# Mutating a nanobody against a Psychromonas PilZ domain-containing protein

Target sequence: MLITHDERRVFQRMEVKANVKIIKGEMEISGLCNDLSSTGMSLQVMEPVLRAGDNIKVILDTQNSRFVPLDVEANVLRVKEEAGRFIAAIEFTNFN

Starting nanobody, numbered sequentially along the chain: QVQLQESGGGLVQAGGSLRLSCAASGRTFNILQIGWFRQAPGKEREFVTAILLYTGLTNYADSVKGRFTISRDNAKNTAYLQMNSLKPEDTAVYYCAGKARLGDGAADVVNYWGQGTQVTVSS

Computed backbone of the complex, before any changes:
Amino acid sequence: MLITHDERRVFQRMEVKANVKIIKGEMEISGLCNDLSSTGMSLQVMEPVLRAGDNIKVILDTQNSRFVPLDVEANVLRVKEEAGRFIAAIEFTNFN
Amino acid sequence: QVQLQESGGGLVQAGGSLRLSCAASGRTFNILQIGWFRQAPGKEREFVTAILLYTGLTNYADSVKGRFTISRDNAKNTAYLQMNSLKPEDTAVYYCAGKARLGDGAADVVNYWGQGTQVTVSS
Repeated sequence: MLITHDERRVFQRMEVKANVKIIKGEMEISGLCNDLSSTGMSLQVMEPVLRAGDNIKVILDTQNSRFVPLDVEANVLRVKEEAGRFIAAIEFTNFN
Repeated sequence: QVQLQESGGGLVQAGGSLRLSCAASGRTFNILQIGWFRQAPGKEREFVTAILLYTGLTNYADSVKGRFTISRDNAKNTAYLQMNSLKPEDTAVYYCAGKARLGDGAADVVNYWGQGTQVTVSS
């Protein structure tokens, strides 16, 4: 028996607040993961280097033994500038 | 392609504990997330807890925080729900749910559901 509204929203996003490394081409960027789902992530970066349509690699390794390192390829869906920082919504395209 | 089978349900007195298992079989390589939902008689199915298999990150419904713990054994393709300090309000059919990626595109995800296992907590 399924939830009656949207099959794709069976599971909720999880708040994380952990450091990430973002790789775009040869560029390596530090950021913060705000939240995470099985298919996507919200990232915060301090530099205006991500654009909608970008393909990136994201590595989440918190050094926290409760979290296993995540290493995924993703597409940037949208970017919003807010208070001198950049919030990117990304969609995972491949897991390594 | 993926089948989920719950086990461990039963009758328990209030204050007691039960441990549910959700064993995944079939093409389990692509399972991204497992969780638990429950449905009491006359109520809508509600979220209980979930775990992201790649990270181990978890979340819980407020009504079960501090009493229920989800865990995983990736080698056995199994998720567990440890239920402590059970209350009569926890009485429900408990469903395991899984999300799996069928292809390499982000839109190629499918949810799978188990058949349910009854948990009855008597006062």

All structures and binding effects here are computed by a model, not measured.

## 1. G35->P + D104->K

In the starting design, our first template, G35 (CDR1) grazes target F11 and D104 (CDR3) grazes target T93. Is this mutant predicted to bind at least as well?

Result: No, it falls short, and the model cannot place it reliably. Proline may strain the backbone or the charge reversal may be unfavorable, but their effects cannot be separated.

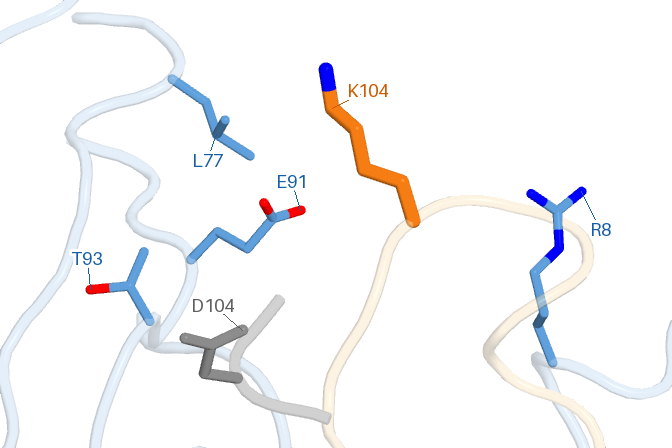
D104->K laid onto the template's pose near target R8, E91 and T93, with the old side chain gray, the new one orange and target residues blue. Throughout, dashed lines are the polar contacts of just the one model drawn; the text goes by what most predictions agree on, which may be fewer bonds.

## 2. Y54->F + T55->V

In CDR2, Y54 rests against target L70 and F95, while T55 touches L70 and forms a backbone hydrogen bond with target V68. Is predicted binding tighter, looser or the same?

Result: Tighter, and this mutant becomes the template. F54 adds target S38 and F92 to its contacts, while V55 keeps L70, gains T62 and loses the hydrogen bond. Shedding hydroxyls probably suits this largely hydrophobic patch, though the credit belongs to the pair.

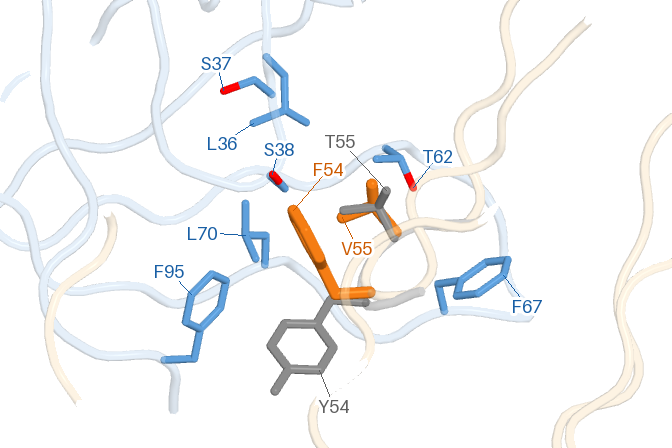
Y54->F + T55->V with target S38, T62, L70 and F95.

## 3. L52->F

L52 in CDR2 nestles among target M14, L36, S37 and S38. Would you keep this mutation or drop it?

Result: Drop it; predicted binding suffers badly, and no trustworthy pose emerges. The space probably fits leucine too closely to admit an aromatic ring.

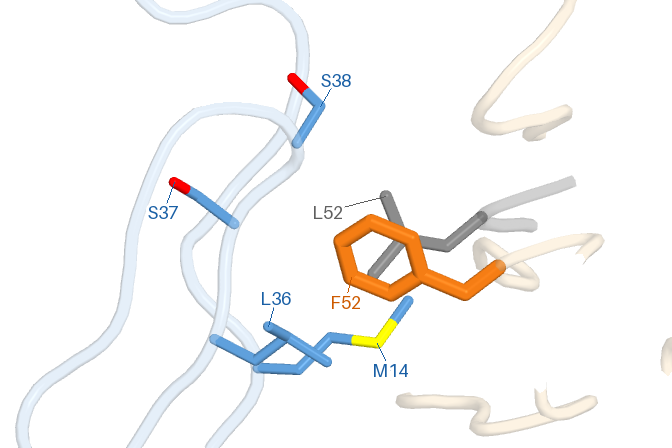
L52->F with target M14, L36, S37 and S38.

## 4. L53->P

L53 in CDR2 only brushes target F67. Does proline here reduce predicted affinity?

Result: Yes, and the binder's placement becomes uncertain. With so little direct contact to lose, the likelier cause is that proline distorts the loop carrying the binder's L52 and F54.

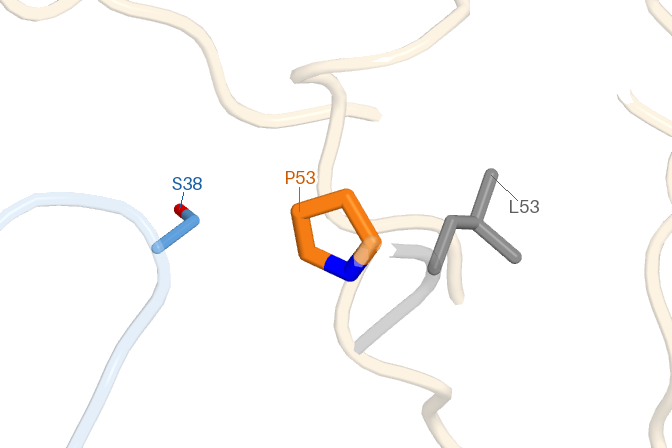
L53->P near target S38.

## 5. T58->I

T58 in CDR2 makes marginal contact with target M14. Does the mutant clear the bar set by the template?

Result: Yes, it roughly matches it in the prediction, so the template stays. I58 is just as peripheral to M14, which suggests that the added hydrophobic surface goes unused.

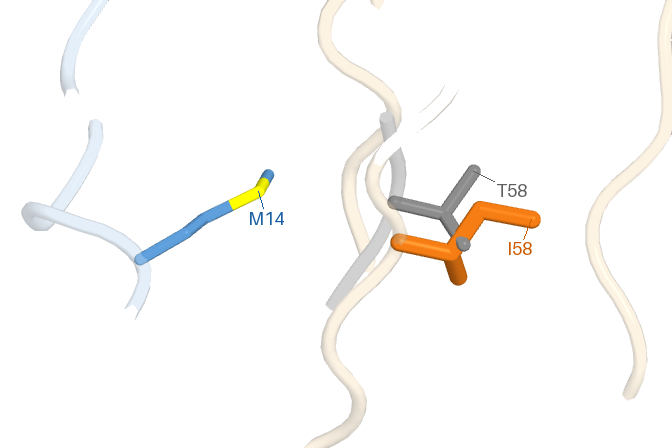
T58->I beside target M14.

## 6. N111->P

N111 in CDR3 leans on target V10 and hydrogen-bonds to the backbone of target E7. What is your verdict: tighter, looser or the same?

Result: About the same by prediction, and the template is unchanged. P111 keeps V10 but loses the E7 bond, while the binder's K99 gains a hydrogen bond to the backbone of target R8. The loss and gain may cancel.

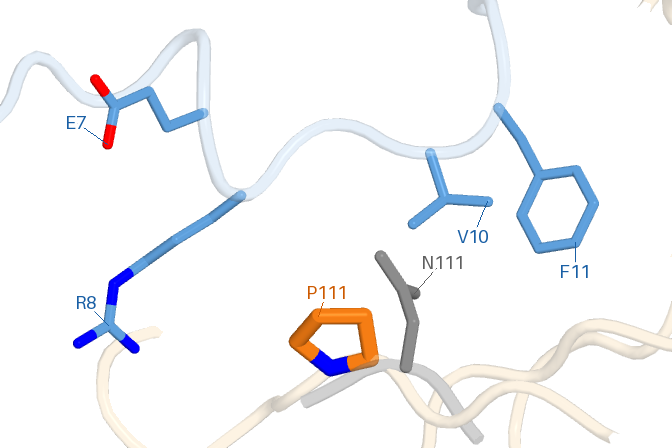
N111->P with target E7, R8, V10 and F11.

## 7. L57->N + A107->P

In the template, L57 (CDR2) lies against target T62, and A107 (CDR3) skims target E91. Is this pair worth keeping?

Result: Drop it; modelled binding suffers and the pose is unreliable. Asparagine may be too polar to replace leucine, or proline may misshape CDR3. Neither is tested alone.

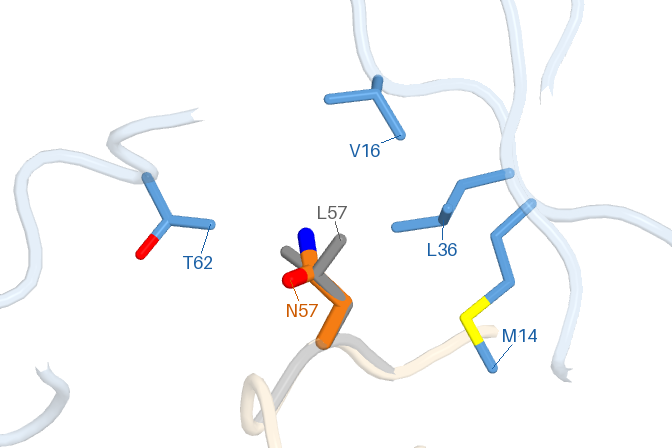
L57->N laid onto the template's pose near target M14, V16, L36 and T62.

## 8. N59->F

N59 in CDR2 sits against target M14. Does phenylalanine lower the expected affinity?

Result: Yes, sharply, and the model finds no convincing arrangement. Methionine is normally a good partner for an aromatic ring, so lack of room is a plausible explanation.

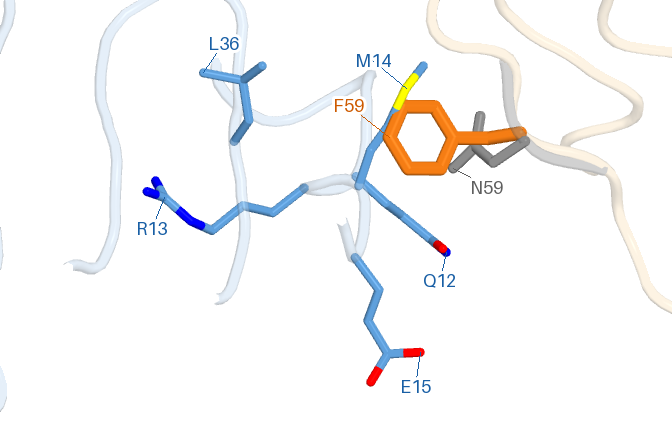
N59->F laid onto the template's pose near target Q12, R13, M14 and E15.

## 9. K99->E

K99 in CDR3 contacts target F11 and hydrogen-bonds to target S38. Does the charge-reversed mutant at least equal the template?

Result: Yes, it is predicted to surpass it and becomes the new template. E99 retains those interactions, although the binder's V55 slips away from target T62. The contacts alone do not explain the gain, but a negative charge plausibly suits the nearby target R8 and R9 better than a positive one.

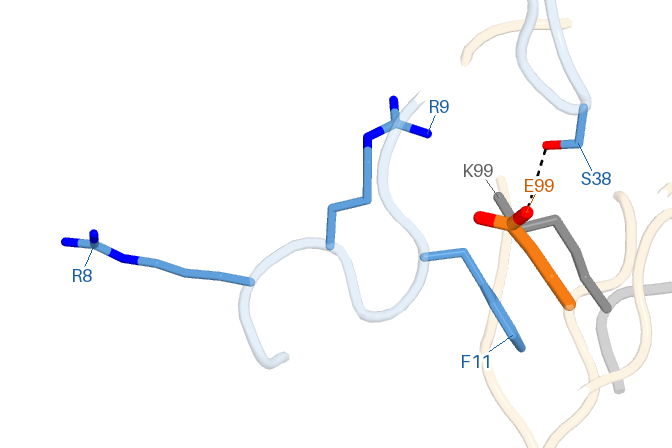
K99->E with target R8, R9, F11 and S38.

## 10. T58->L

T58 in CDR2 still lies at the fringe of target M14. Does leucine make modelled binding tighter, looser or the same?

Result: Essentially the same, so threonine stays. Like isoleucine, leucine hardly reaches M14, suggesting that this position contributes little to the interface.

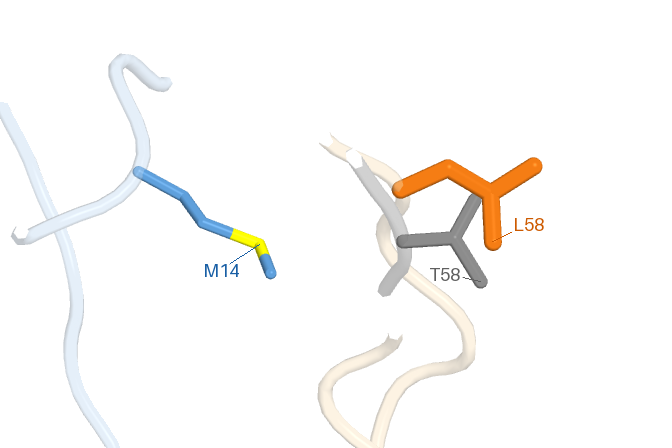
T58->L beside target M14.

## 11. N111->A

In the current template, N111 in CDR3 touches target V10 without hydrogen-bonding to target E7. Would you keep alanine here or drop it?

Result: Keep it; predicted binding improves, making this the template. A111 holds V10 and forms a backbone-to-backbone hydrogen bond with E7. The binder's F47, L57 and E99 gain contact with target F11, V16 and R9 respectively, while its A97 leaves F11. A small side chain may let the backbones approach, and alanine, unlike proline, has a backbone NH to donate.

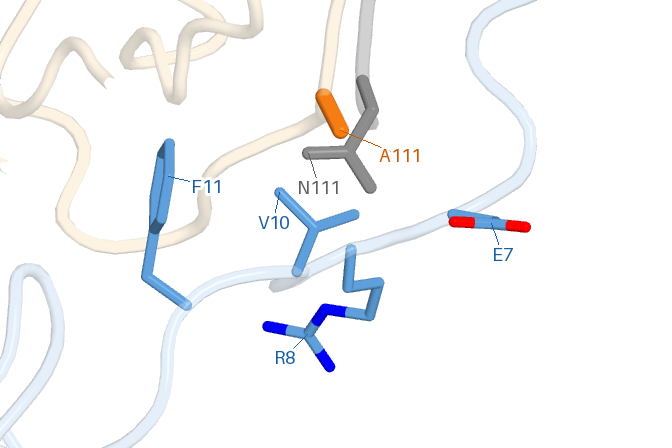
N111->A with target E7, R8, V10 and F11.

## 12. G105->H

G105 in CDR3 has only a glancing contact with target T93. Does histidine reduce computed affinity?

Result: No, it leaves it about as is, and the template stands. H105 lightly brushes target E91, F92 and T93. The binder's A106 gains F92 and T93, and its F54 gains target L36, but these additions appear too superficial to matter.

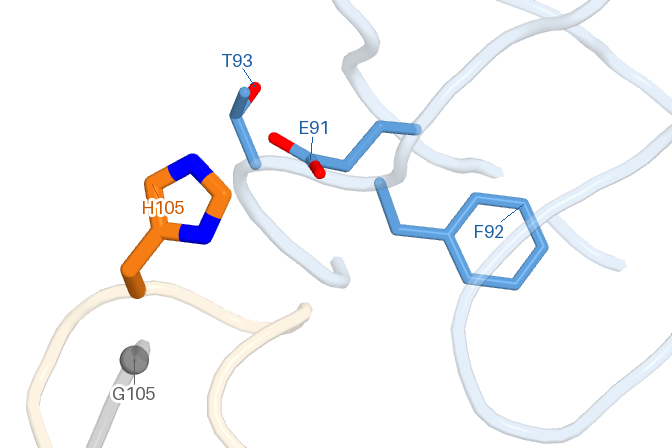
G105->H near target E91, F92 and T93, with the old binder laid onto the new pose.

## 13. Q33->G

Q33 in CDR1 presses against target F11. Is the glycine mutant expected to be at least as good as the template?

Result: No, it falls short. G33 scarcely reaches F11, and new contacts from the binder's V55 to target L36 and its A97 to F11 do not compensate. Removing the side chain probably leaves a gap beside the ring and may loosen the loop.

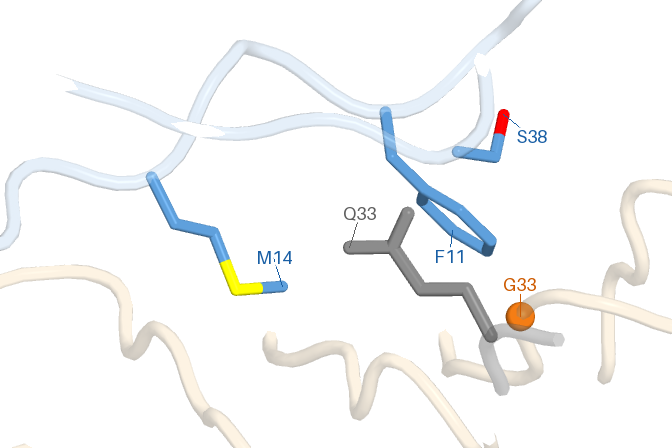
Q33->G with target F11, M14 and S38.

## 14. G103->T

G103 in CDR3 has no consistent contact with the target. Tighter, looser or the same with threonine?

Result: Much the same in the model, so the template keeps glycine. T103 also stays clear of the target, which probably explains the indifference. Elsewhere, the binder's F54 reaches target L36, and its D108 comes near the similarly charged target E91.

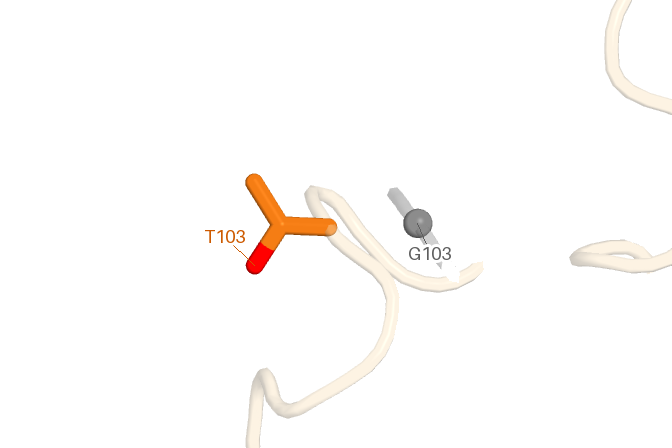
G103->T, with no target residue close enough to be drawn.

## 15. V55->N

In this template, V55 in CDR2 fits against target T62 and L70. Should asparagine be kept or dropped?

Result: Drop it; predicted binding suffers greatly. N55 restores the backbone hydrogen bond to target V68 that threonine made, but loses T62 and L70, and the binder's L57 shifts from target V16 to M14. Threonine and valine both reach L70, so packing by a branched side chain appears to matter more than that bond.

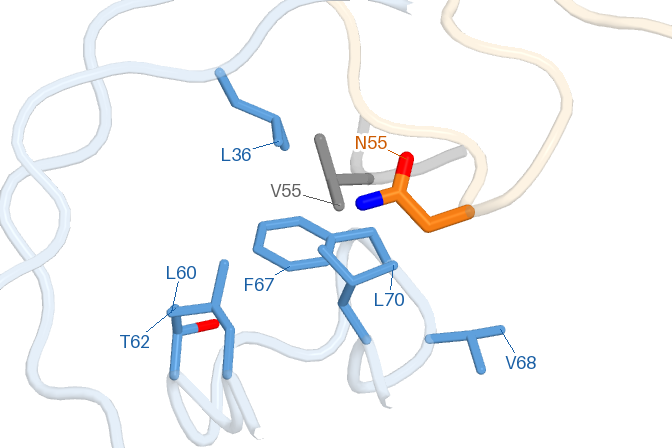
V55->N with target T62, F67, V68 and L70.

## 16. A106->V

A106 in CDR3 makes no lasting target contact in the template. Does valine weaken predicted binding?

Result: No, it leaves it roughly unchanged, and alanine stays. V106 just reaches target T93, while the binder's F54 and V55 pick up target L36. This stretch of CDR3 seems too loosely engaged to benefit from extra bulk.

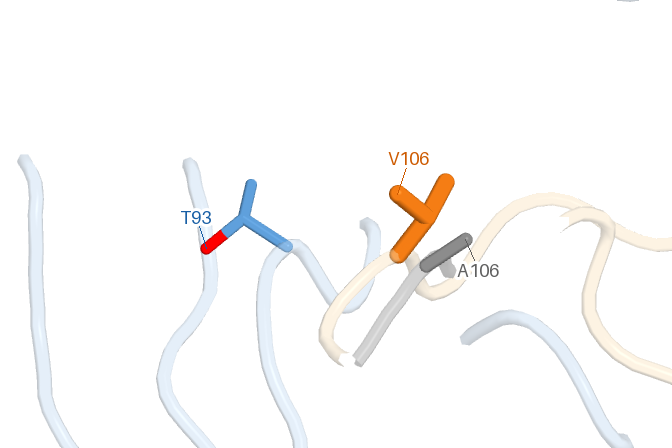
A106->V near target T93.

## 17. Q33->E + A111->Y

Q33 (CDR1) contacts target F11, while A111 (CDR3) touches target V10 and shares a backbone hydrogen bond with target E7. Does this mutant meet the template's standard?

Result: No, its predicted binding falls short. E33 keeps F11. Y111 contacts V10 and F11 and hydrogen-bonds to the V10 backbone, but the E7 bond disappears. The binder's L32, F47 and L57 also lose target F95, F11 and V16 respectively. Tyrosine's bulk may shift the whole binder, although the new charge at 33 could also be responsible.

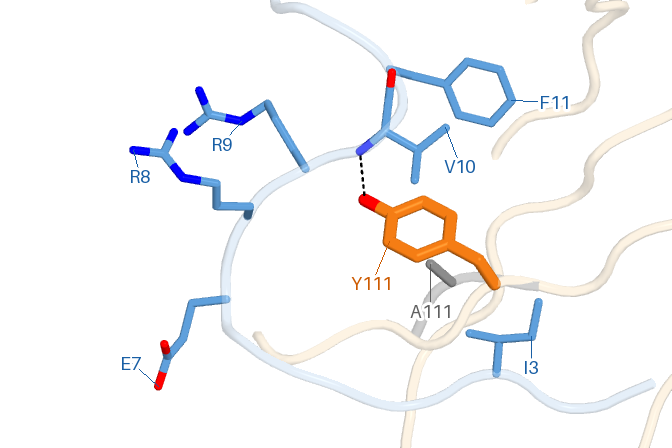
A111->Y with target E7, R8, R9, V10 and F11.

## 18. E99->I

E99 in CDR3 now lies against target R9 and F11, with hydrogen bonds to target S38 and the backbone of V10 and F11. What is the verdict on isoleucine: tighter, looser or the same?

Result: Far looser by prediction, with no dependable pose. Lysine and glutamate both hydrogen-bond here, whereas isoleucine's side chain cannot, so it probably leaves the target's polar groups unsatisfied.

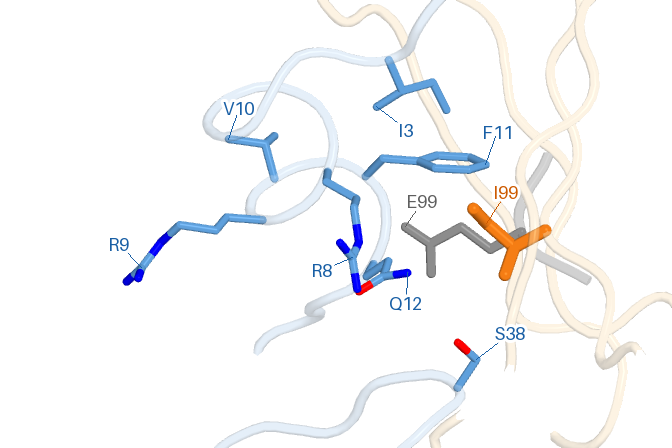
E99->I with target R9, V10, F11 and S38.

## What this target wants from a binder

The best design is mutant 11, carrying Y54->F + T55->V + K99->E + N111->A. It is predicted to bind far better than the start, though its modelled interface is only moderately confident.

Final sequence: QVQLQESGGGLVQAGGSLRLSCAASGRTFNILQIGWFRQAPGKEREFVTAILLFVGLTNYADSVKGRFTISRDNAKNTAYLQMNSLKPEDTAVYYCAGEARLGDGAADVVAYWGQGTQVTVSS

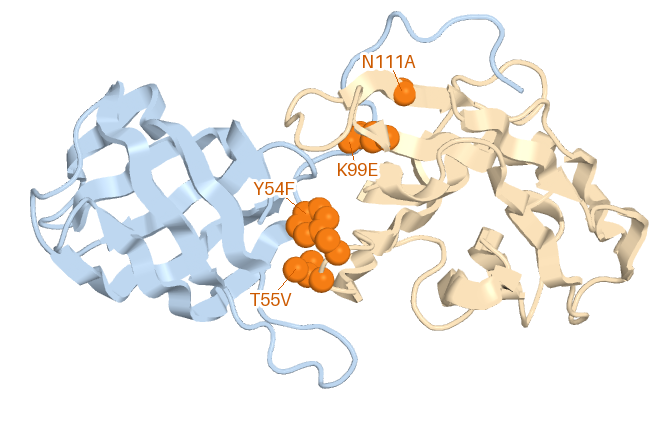
The whole final complex, with the target pale blue, the binder pale orange and the side chains that differ from the start as orange spheres.

The predictions favor a closely fitted, hydrophobic CDR2. The binder's L52 sits between target M14 and L36 to S38, F54 meets target L70, F92 and F95, and V55 meets target T62 and L70. Its L32, L57 and N59 extend this surface to target F95, V16 and M14 respectively.

Along target E7 to F11, the predictions favor glutamate at binder position 99 for hydrogen bonding and a small residue with a free backbone NH at 111. Q33 and the framework's F37, F47 and W113 help cover target V10 and F11.

They argue against phenylalanine at binder positions 52 and 59, proline at 53, glycine at 33, asparagine at 55 and isoleucine at 99. Enlarging the peripheral positions 58, 103, 105 and 106 brings no clear predicted gain.